# Substitutions in the CDR3 loop of a nanobody against an RsaL-like HTH protein

## The covered surface and the starting design

The surface covered by the binder lay on two helical stretches of the target and the loops beside them, and it mixed aromatic, polar and acidic side chains. The target was the RsaL-like HTH domain-containing protein, a bacterial protein; helix-turn-helix domains commonly bind DNA. The binder was a nanobody, a single antibody domain of 125 residues. Every effect reported below rests on an interface score from a structure prediction model; neither structures nor outcomes were measured.

Target sequence: MGKSMGGKSPKLICRTGQEARELRHKFGLNQVDFWGQIEVTQSGGSRYESGRRMPDQVTLLLHLAYGTERQANMLLAHLRQREE

Starting binder sequence: DVQLVESGGGLVQPGGSLRLSCAASGRTLSDYSMGWFRQAPGKEREFVVAIQASGKTSDAVSLEGRFTISRDNAKNTVYLQINSLRPEDTAVYYCASTDLVLLKLLKKPGAYDYWGQGTLVTVSS

Residues were numbered sequentially along each chain, not by an antibody scheme. All the binder residues discussed here belonged to CDR3, the most variable loop of the nanobody. In the starting model, binder Leu100 and Leu105 both lay against target Phe27, with Leu100 also meeting Thr68 and Leu105 also meeting Tyr66. Binder Leu102 rested on target Gln37 and Tyr66. Binder Lys104 hydrogen-bonded through its side chain to the backbone of target Asp33 and to Gln37. At the edge, binder Asp99 lay against target Thr68 and shared a backbone-to-backbone hydrogen bond with Glu69. This design served as the first reference, and each round tested one substitution on the reference of the moment.

## Round 1: p.Leu102Asp

Looking at p.Leu102Asp, the predicted binding verdict was unfavorable, and the reference was retained. Leu102 had sat against target Gln37 and Tyr66. The model could not place Asp102 with confidence, so no replacement contacts could be read. A likely reason is that a small, negatively charged side chain was a poor substitute for a nonpolar one beside the Tyr66 ring.

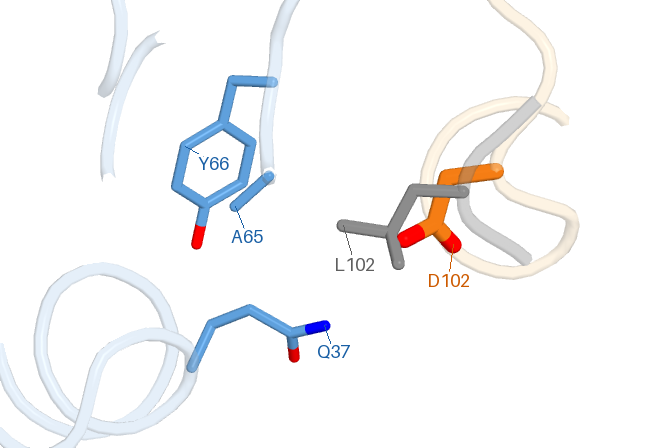
Close-up of p.Leu102Asp near target Gln37, Ala65 and Tyr66, with the old side chain in gray, the new one in orange and the target's residues in blue. Dashes in these pictures mark polar contacts in a single prediction; the description keeps to bonds found in a majority of the models.

## Round 2: p.Leu102Pro

Introduced into the binder, p.Leu102Pro gave a predicted affinity that was compromised, so the reference stayed unchanged. The same Leu102 contacts with target Gln37 and Tyr66 were at stake, and the position of Pro102 was again uncertain. Proline is nonpolar, but its ring restricts the backbone; this may have disturbed the loop.

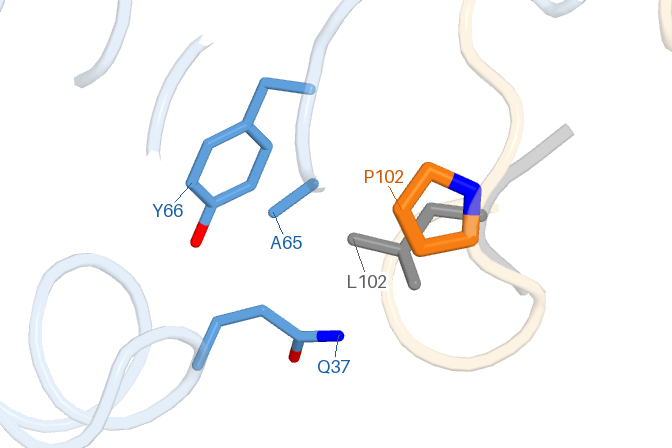
Close-up of p.Leu102Pro, with target Gln37, Ala65 and Tyr66 drawn.

## Round 3: p.Lys104Thr

For the p.Lys104Thr variant, the predicted strength of binding shrank, and the substitution was not kept. Lys104 had held the backbone of target Asp33 and also Gln37 by hydrogen bonds from its side chain. No dependable placement emerged for Thr104. Threonine can form hydrogen bonds, but it is much shorter than lysine, which may be why it did not visibly take over those two.

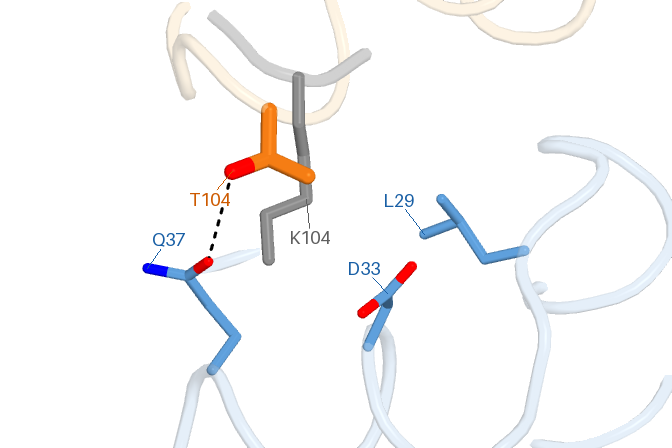
Close-up of p.Lys104Thr, with target Leu29, Asp33 and Gln37 drawn.

## Round 4: p.Val101Phe

p.Val101Phe, compared with the reference, was predicted to preserve affinity for the target; it ranked about the same and was not carried forward. Val101 had made only slight contact with target Glu69, whereas Phe101 lay more fully against it. The extra contact brought no predicted gain, perhaps because an aromatic ring has little to offer an acidic side chain.

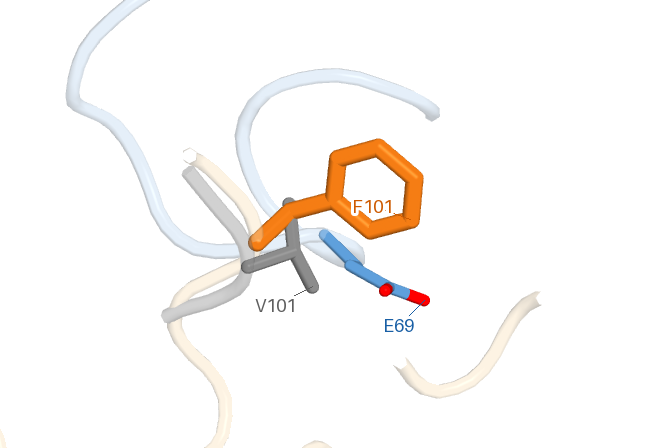
Close-up of p.Val101Phe, with target Glu69 drawn.

## Round 5: p.Lys104His

Summary line: p.Lys104His and predicted binding to the target. Direction: downward. The reference therefore kept Lys104, with its hydrogen bonds to the backbone of target Asp33 and to Gln37. His104 had no reliably modelled position. Histidine is polar but shorter than lysine, and, as with threonine, the likely cost was the loss of those bonds without a clear replacement.

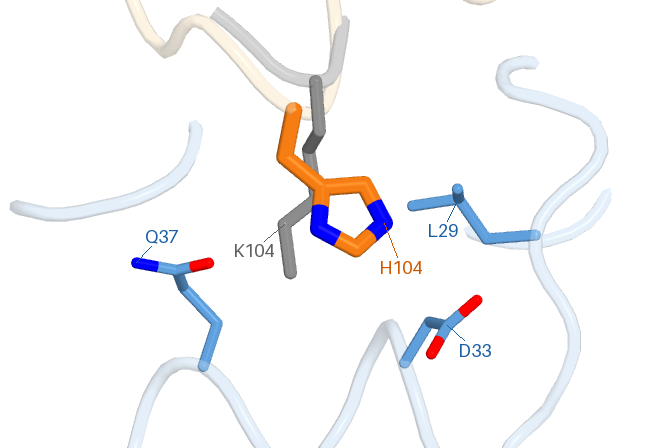
Close-up of p.Lys104His, with target Leu29, Asp33 and Gln37 drawn.

## Round 6: p.Leu102Arg

It was p.Leu102Arg that was being evaluated, and the resulting binder was predicted to be a looser binder of the target than the reference, which stood. Arg102 replaced a leucine that had rested on target Gln37 and Tyr66, and its own position could not be modelled with confidence. Arginine is long and positively charged, so it probably could not reproduce leucine's compact, nonpolar contact.

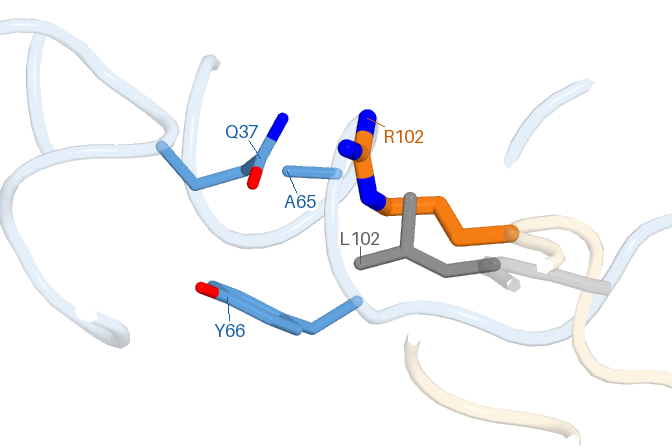
Close-up of p.Leu102Arg, with target Gln37, Ala65 and Tyr66 drawn.

## Round 7: p.Ala111Asp

Looking at p.Ala111Asp, the predicted binding verdict was unfavorable, and alanine was retained. Ala111 had only grazed target Phe27, so there was little contact to lose. Asp111 was not confidently placed. The plausible difficulty was a charged side chain introduced beside a nonpolar aromatic ring.

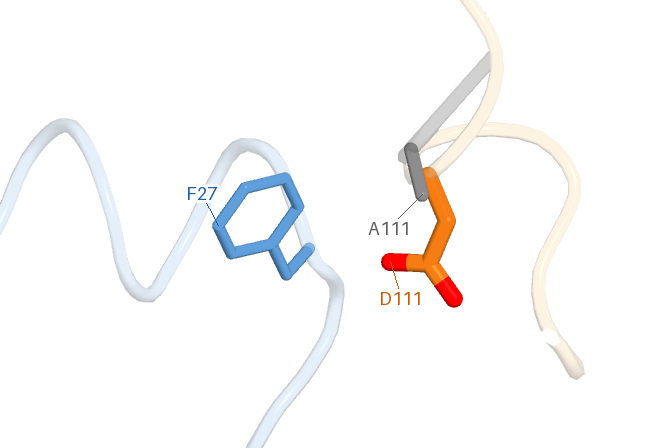
Close-up of p.Ala111Asp near target Phe27, with the variant laid onto the earlier design's pose.

## Round 8: p.Asp99Trp

Introduced into the binder, p.Asp99Trp gave a predicted affinity that was compromised, and the reference was left as it was. Asp99 had lain against target Thr68 while its backbone hydrogen-bonded with the backbone of Glu69. With Trp99, neither contact could be read with any confidence. Tryptophan is far bulkier than aspartate, and its size may have been hard to accommodate there.

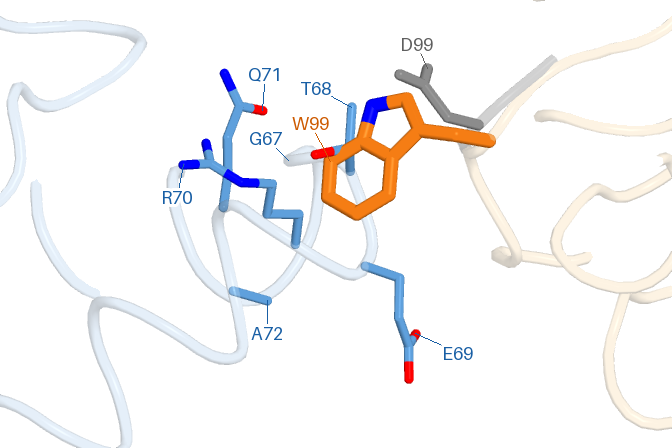
Close-up of p.Asp99Trp near target Gly67, Thr68, Glu69, Arg70, Gln71 and Ala72, with the variant laid onto the earlier design's pose.

## Round 9: p.Gly110Gln

For the p.Gly110Gln variant, the predicted strength of binding grew, and the variant became the new reference. Gly110 had made only a slight contact with target Lys26. Gln110 touched both Lys26 and Phe27, though still lightly. Glycine has no side chain, so the added reach of glutamine may have helped, but contacts this faint explain the gain only in part.

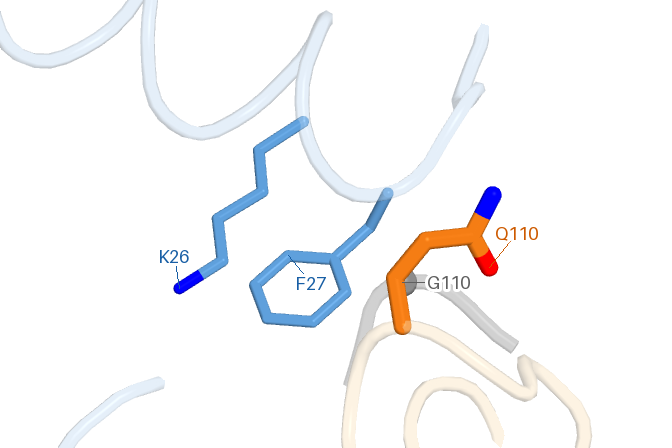
Close-up of p.Gly110Gln, with target Lys26 and Phe27 drawn.

## Round 10: p.Leu100Val

p.Leu100Val, compared with the reference carrying Gln110, was predicted to reduce affinity for the target, and it was set aside. Leu100 had covered target Phe27 and Thr68; Val100 kept Phe27 but lost Thr68. The neighboring binder residue Val101 moved into contact with Thr68, which evidently did not compensate. The shorter side chain of valine is a sufficient explanation for the narrower contact.

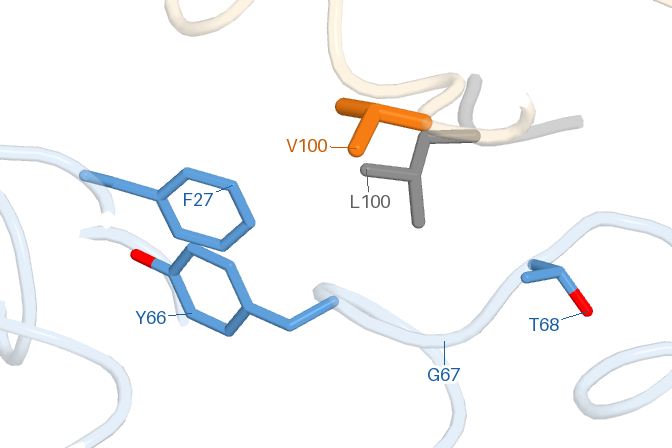
Close-up of p.Leu100Val, with target Phe27, Tyr66, Gly67 and Thr68 drawn.

## Round 11: p.Leu105Pro

Summary line: p.Leu105Pro and predicted binding to the target. Direction: downward, and by a large margin. Leu105, which stayed in the reference, had been lodged against target Phe27 and Tyr66, two aromatic residues. Pro105 had no trustworthy position in the model. Proline's rigid ring probably altered the loop as well as removing leucine's flexible nonpolar side chain.

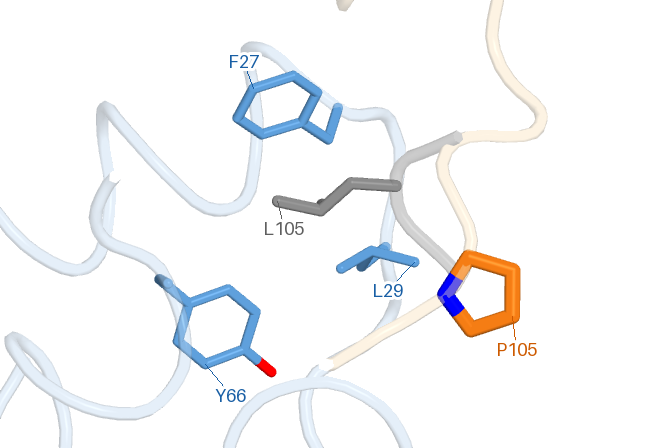
Close-up of p.Leu105Pro near target Phe27, Leu29 and Tyr66, with the variant laid onto the earlier design's pose.

## Round 12: p.Leu102Tyr

It was p.Leu102Tyr that was being evaluated, and the resulting binder was predicted to be a far looser binder of the target than the reference, which was kept. Leu102 had contacted target Gln37 and Tyr66, but the model gave no secure placement for Tyr102. Tyrosine is larger than leucine and carries a polar hydroxyl group; its bulk may have exceeded the space available.

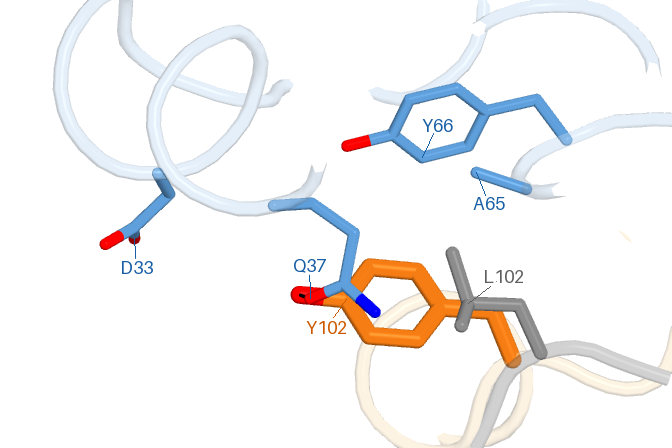
Close-up of p.Leu102Tyr, with target Asp33, Gln37, Ala65 and Tyr66 drawn.

## Round 13: p.Ala111Asp on the Gln110 reference

Looking at p.Ala111Asp, now tested beside Gln110, the predicted binding verdict was strongly unfavorable, and Ala111 remained. As before, alanine had made only light contact with target Phe27, and the position of Asp111 was unresolved. The same inference applies: a negative charge was probably ill suited to the neighborhood of a nonpolar ring.

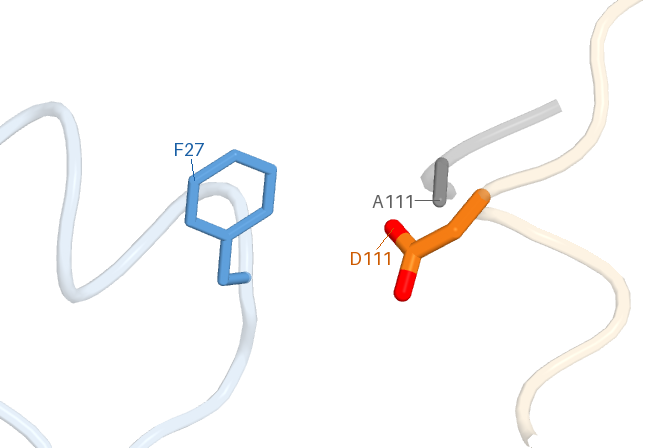
Close-up of p.Ala111Asp, with target Phe27 drawn.

## Round 14: p.Leu102Ile

Introduced into the binder, p.Leu102Ile gave a predicted affinity that was severely compromised, and the reference did not change. Yet Ile102 kept the contacts with target Gln37 and Tyr66 and added Ala65, while binder Lys108 came to rest on target Leu29. These contacts do not explain the large loss. Isoleucine is as nonpolar as leucine and differs only in its branching, so nonpolar character alone was evidently not enough at this position.

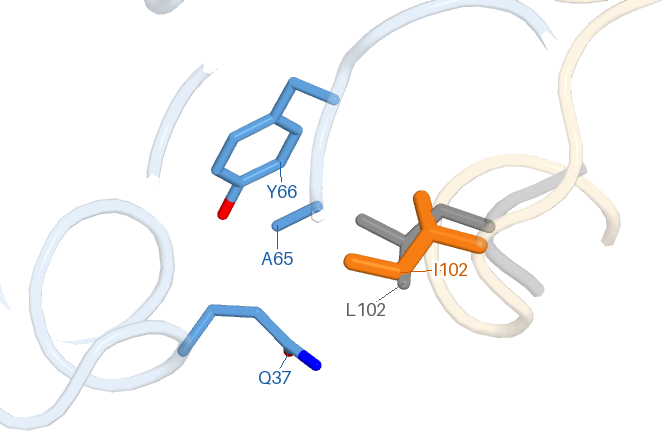
Close-up of p.Leu102Ile, with target Gln37, Ala65 and Tyr66 drawn.

## Round 15: p.Leu102Phe

For the p.Leu102Phe variant, the predicted strength of binding shrank greatly, so Leu102 was retained once more. The contacts of leucine with target Gln37 and Tyr66 had no confident counterpart for Phe102. Phenylalanine is nonpolar but larger than leucine, and its size, rather than its polarity, is the likelier problem.

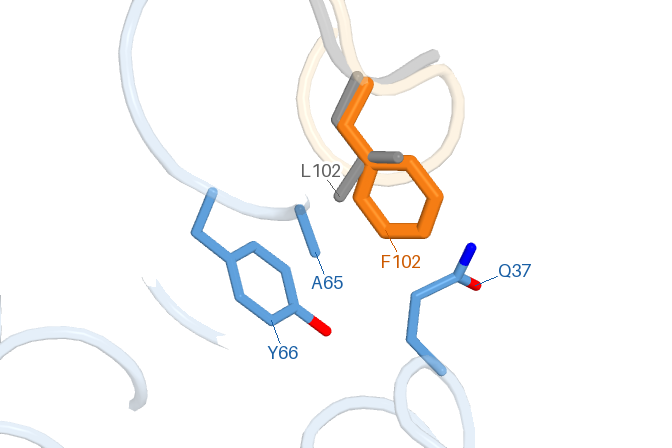
Close-up of p.Leu102Phe, with target Gln37, Ala65 and Tyr66 drawn.

## Round 16: p.Leu102His

p.Leu102His, compared with the reference, was predicted to reduce affinity for the target, and it was not adopted. His102 still lay against target Gln37 and Tyr66, reached Ala65 and gained a hydrogen bond to Gln37. Meanwhile, binder Lys104 lost its hydrogen bonds to the backbone of target Asp33 and to Gln37. One new bond in exchange for two lost is a plausible account of the decline.

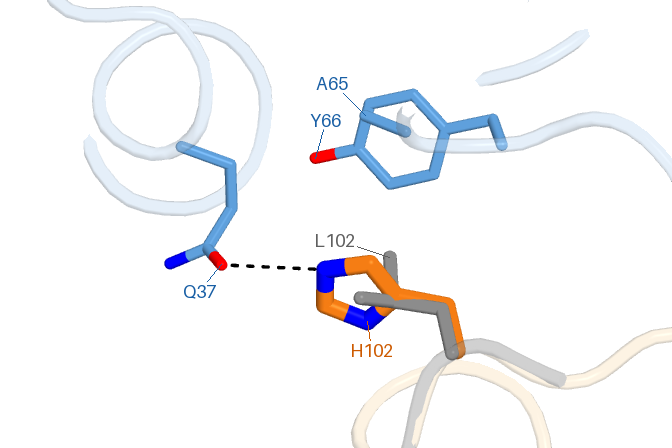
Close-up of p.Leu102His, with target Gln37, Ala65 and Tyr66 drawn.

## Round 17: p.Leu100Tyr

Summary line: p.Leu100Tyr and predicted binding to the target. Direction: upward. The variant replaced the reference. Leu100 had met target Phe27 and Thr68; Tyr100 kept both and extended to Tyr66 and Gly67. The larger aromatic side chain probably suited this partly aromatic patch by covering more of it.

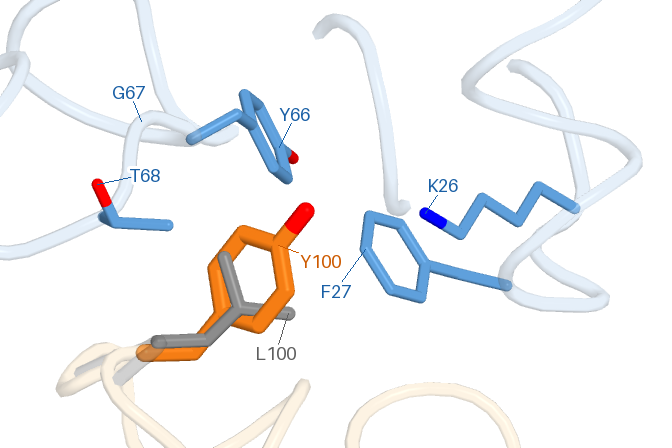
Close-up of p.Leu100Tyr, with target Lys26, Phe27, Tyr66, Gly67 and Thr68 drawn.

## Round 18: p.Val101Gly

It was p.Val101Gly that was being evaluated, and the resulting binder was predicted to be a tighter binder of the target than the reference, whose place it took. In the reference with Tyr100, Val101 had leaned against target Glu69. Gly101 gave up that side chain contact, and its backbone hydrogen-bonded to Glu69 instead. A polar bond probably suited the acidic residue better than nonpolar contact did.

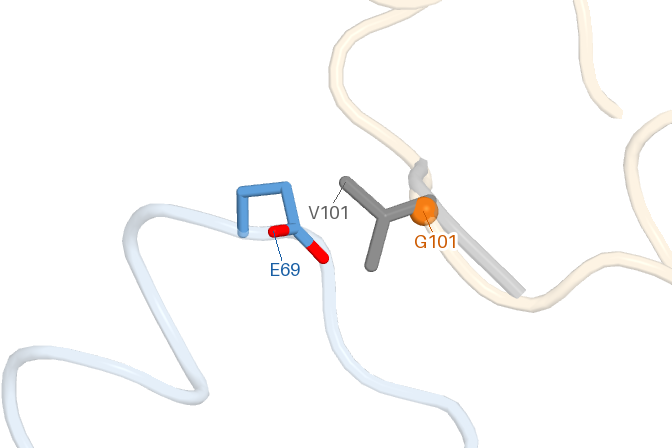
Close-up of p.Val101Gly, with target Glu69 drawn.

## Round 19: p.Lys104Leu

Looking at p.Lys104Leu, the predicted binding verdict was favorable, and the substitution was carried forward. Lys104 had bonded to the backbone of target Asp33 and to Gln37, and had also lain against Gln37. Leu104 surrendered those bonds and settled against target Leu29 and Asp33. Elsewhere, binder Lys108 gained contact with Leu29, and Gln110 now rested firmly on Phe27. Nonpolar contact with Leu29, together with these gains, may have outweighed the lost hydrogen bonds.

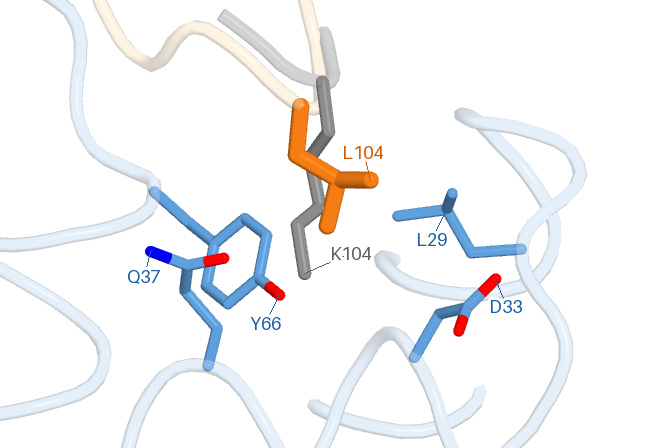
Close-up of p.Lys104Leu, with target Leu29, Asp33, Gln37 and Tyr66 drawn.

## The final design

The best design overall was the one reached in the last round, carrying p.Leu100Tyr + p.Val101Gly + p.Lys104Leu + p.Gly110Gln. It was predicted to bind far better than the starting design, and its interface was modelled with confidence.

Final binder sequence: DVQLVESGGGLVQPGGSLRLSCAASGRTLSDYSMGWFRQAPGKEREFVVAIQASGKTSDAVSLEGRFTISRDNAKNTVYLQINSLRPEDTAVYYCASTDYGLLLLLKKPQAYDYWGQGTLVTVSS

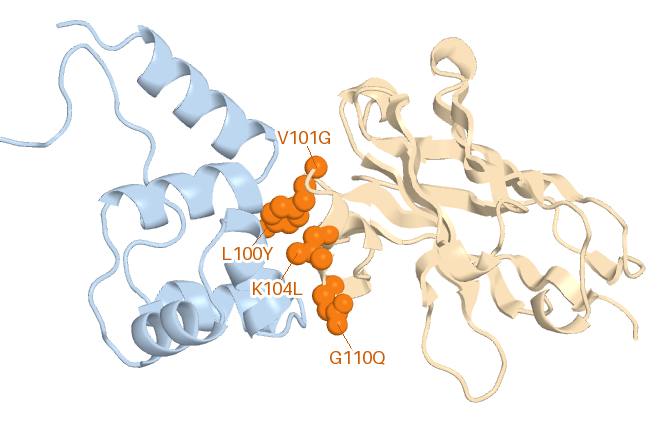
The whole final complex, with the target in pale blue, the binder in pale orange and the side chains that differ from the start shown as orange spheres.

## What this target wants from a binder

The predictions favored a CDR3 loop that set mostly nonpolar and aromatic side chains against target Phe27, Leu29 and Tyr66, and met the edge at Thr68 and Glu69 partly through its backbone.

At binder position 100, they favored a large aromatic side chain: tyrosine covered Phe27, Tyr66, Gly67 and Thr68, whereas the shorter valine lost ground. At position 101, the side chain mattered less than the backbone. Phenylalanine gained contact with Glu69 without a predicted benefit, while glycine, tested on a later reference, brought a backbone hydrogen bond and a gain.

Position 102 was the least tolerant. Leucine was favored over aspartate, proline, arginine, tyrosine, isoleucine, phenylalanine and histidine, so neither nonpolar character nor retained contact with Gln37 and Tyr66 was a sufficient guide. Leucine is best left there.

Position 104 calls for more caution. Threonine and histidine were predicted to weaken the starting design, but leucine improved a later one by lying against Leu29 and Asp33. Lysine's hydrogen bonds were therefore replaceable, at least once positions 100, 101 and 110 had changed. Leucine at 105 served both Phe27 and Tyr66; only proline was tried there, with a large predicted loss.

Around Phe27, glutamine at 110 was favored over glycine, and a small, uncharged alanine at 111 over aspartate, in both settings tried. Aspartate at 99 was favored over tryptophan, keeping its contact with Thr68 and its backbone bond to Glu69. Lysine at 108 lay against Leu29 in the final model but was never varied, so its own contribution remains unknown.

The predictions thus advise against an acidic side chain at 111 beside Phe27, proline at 102 or 105, and any of the tested replacements for Leu102. They also suggest that a new contact should not be taken as a gain in itself: the isoleucine variant at 102 added contacts and was still predicted to bind far more weakly.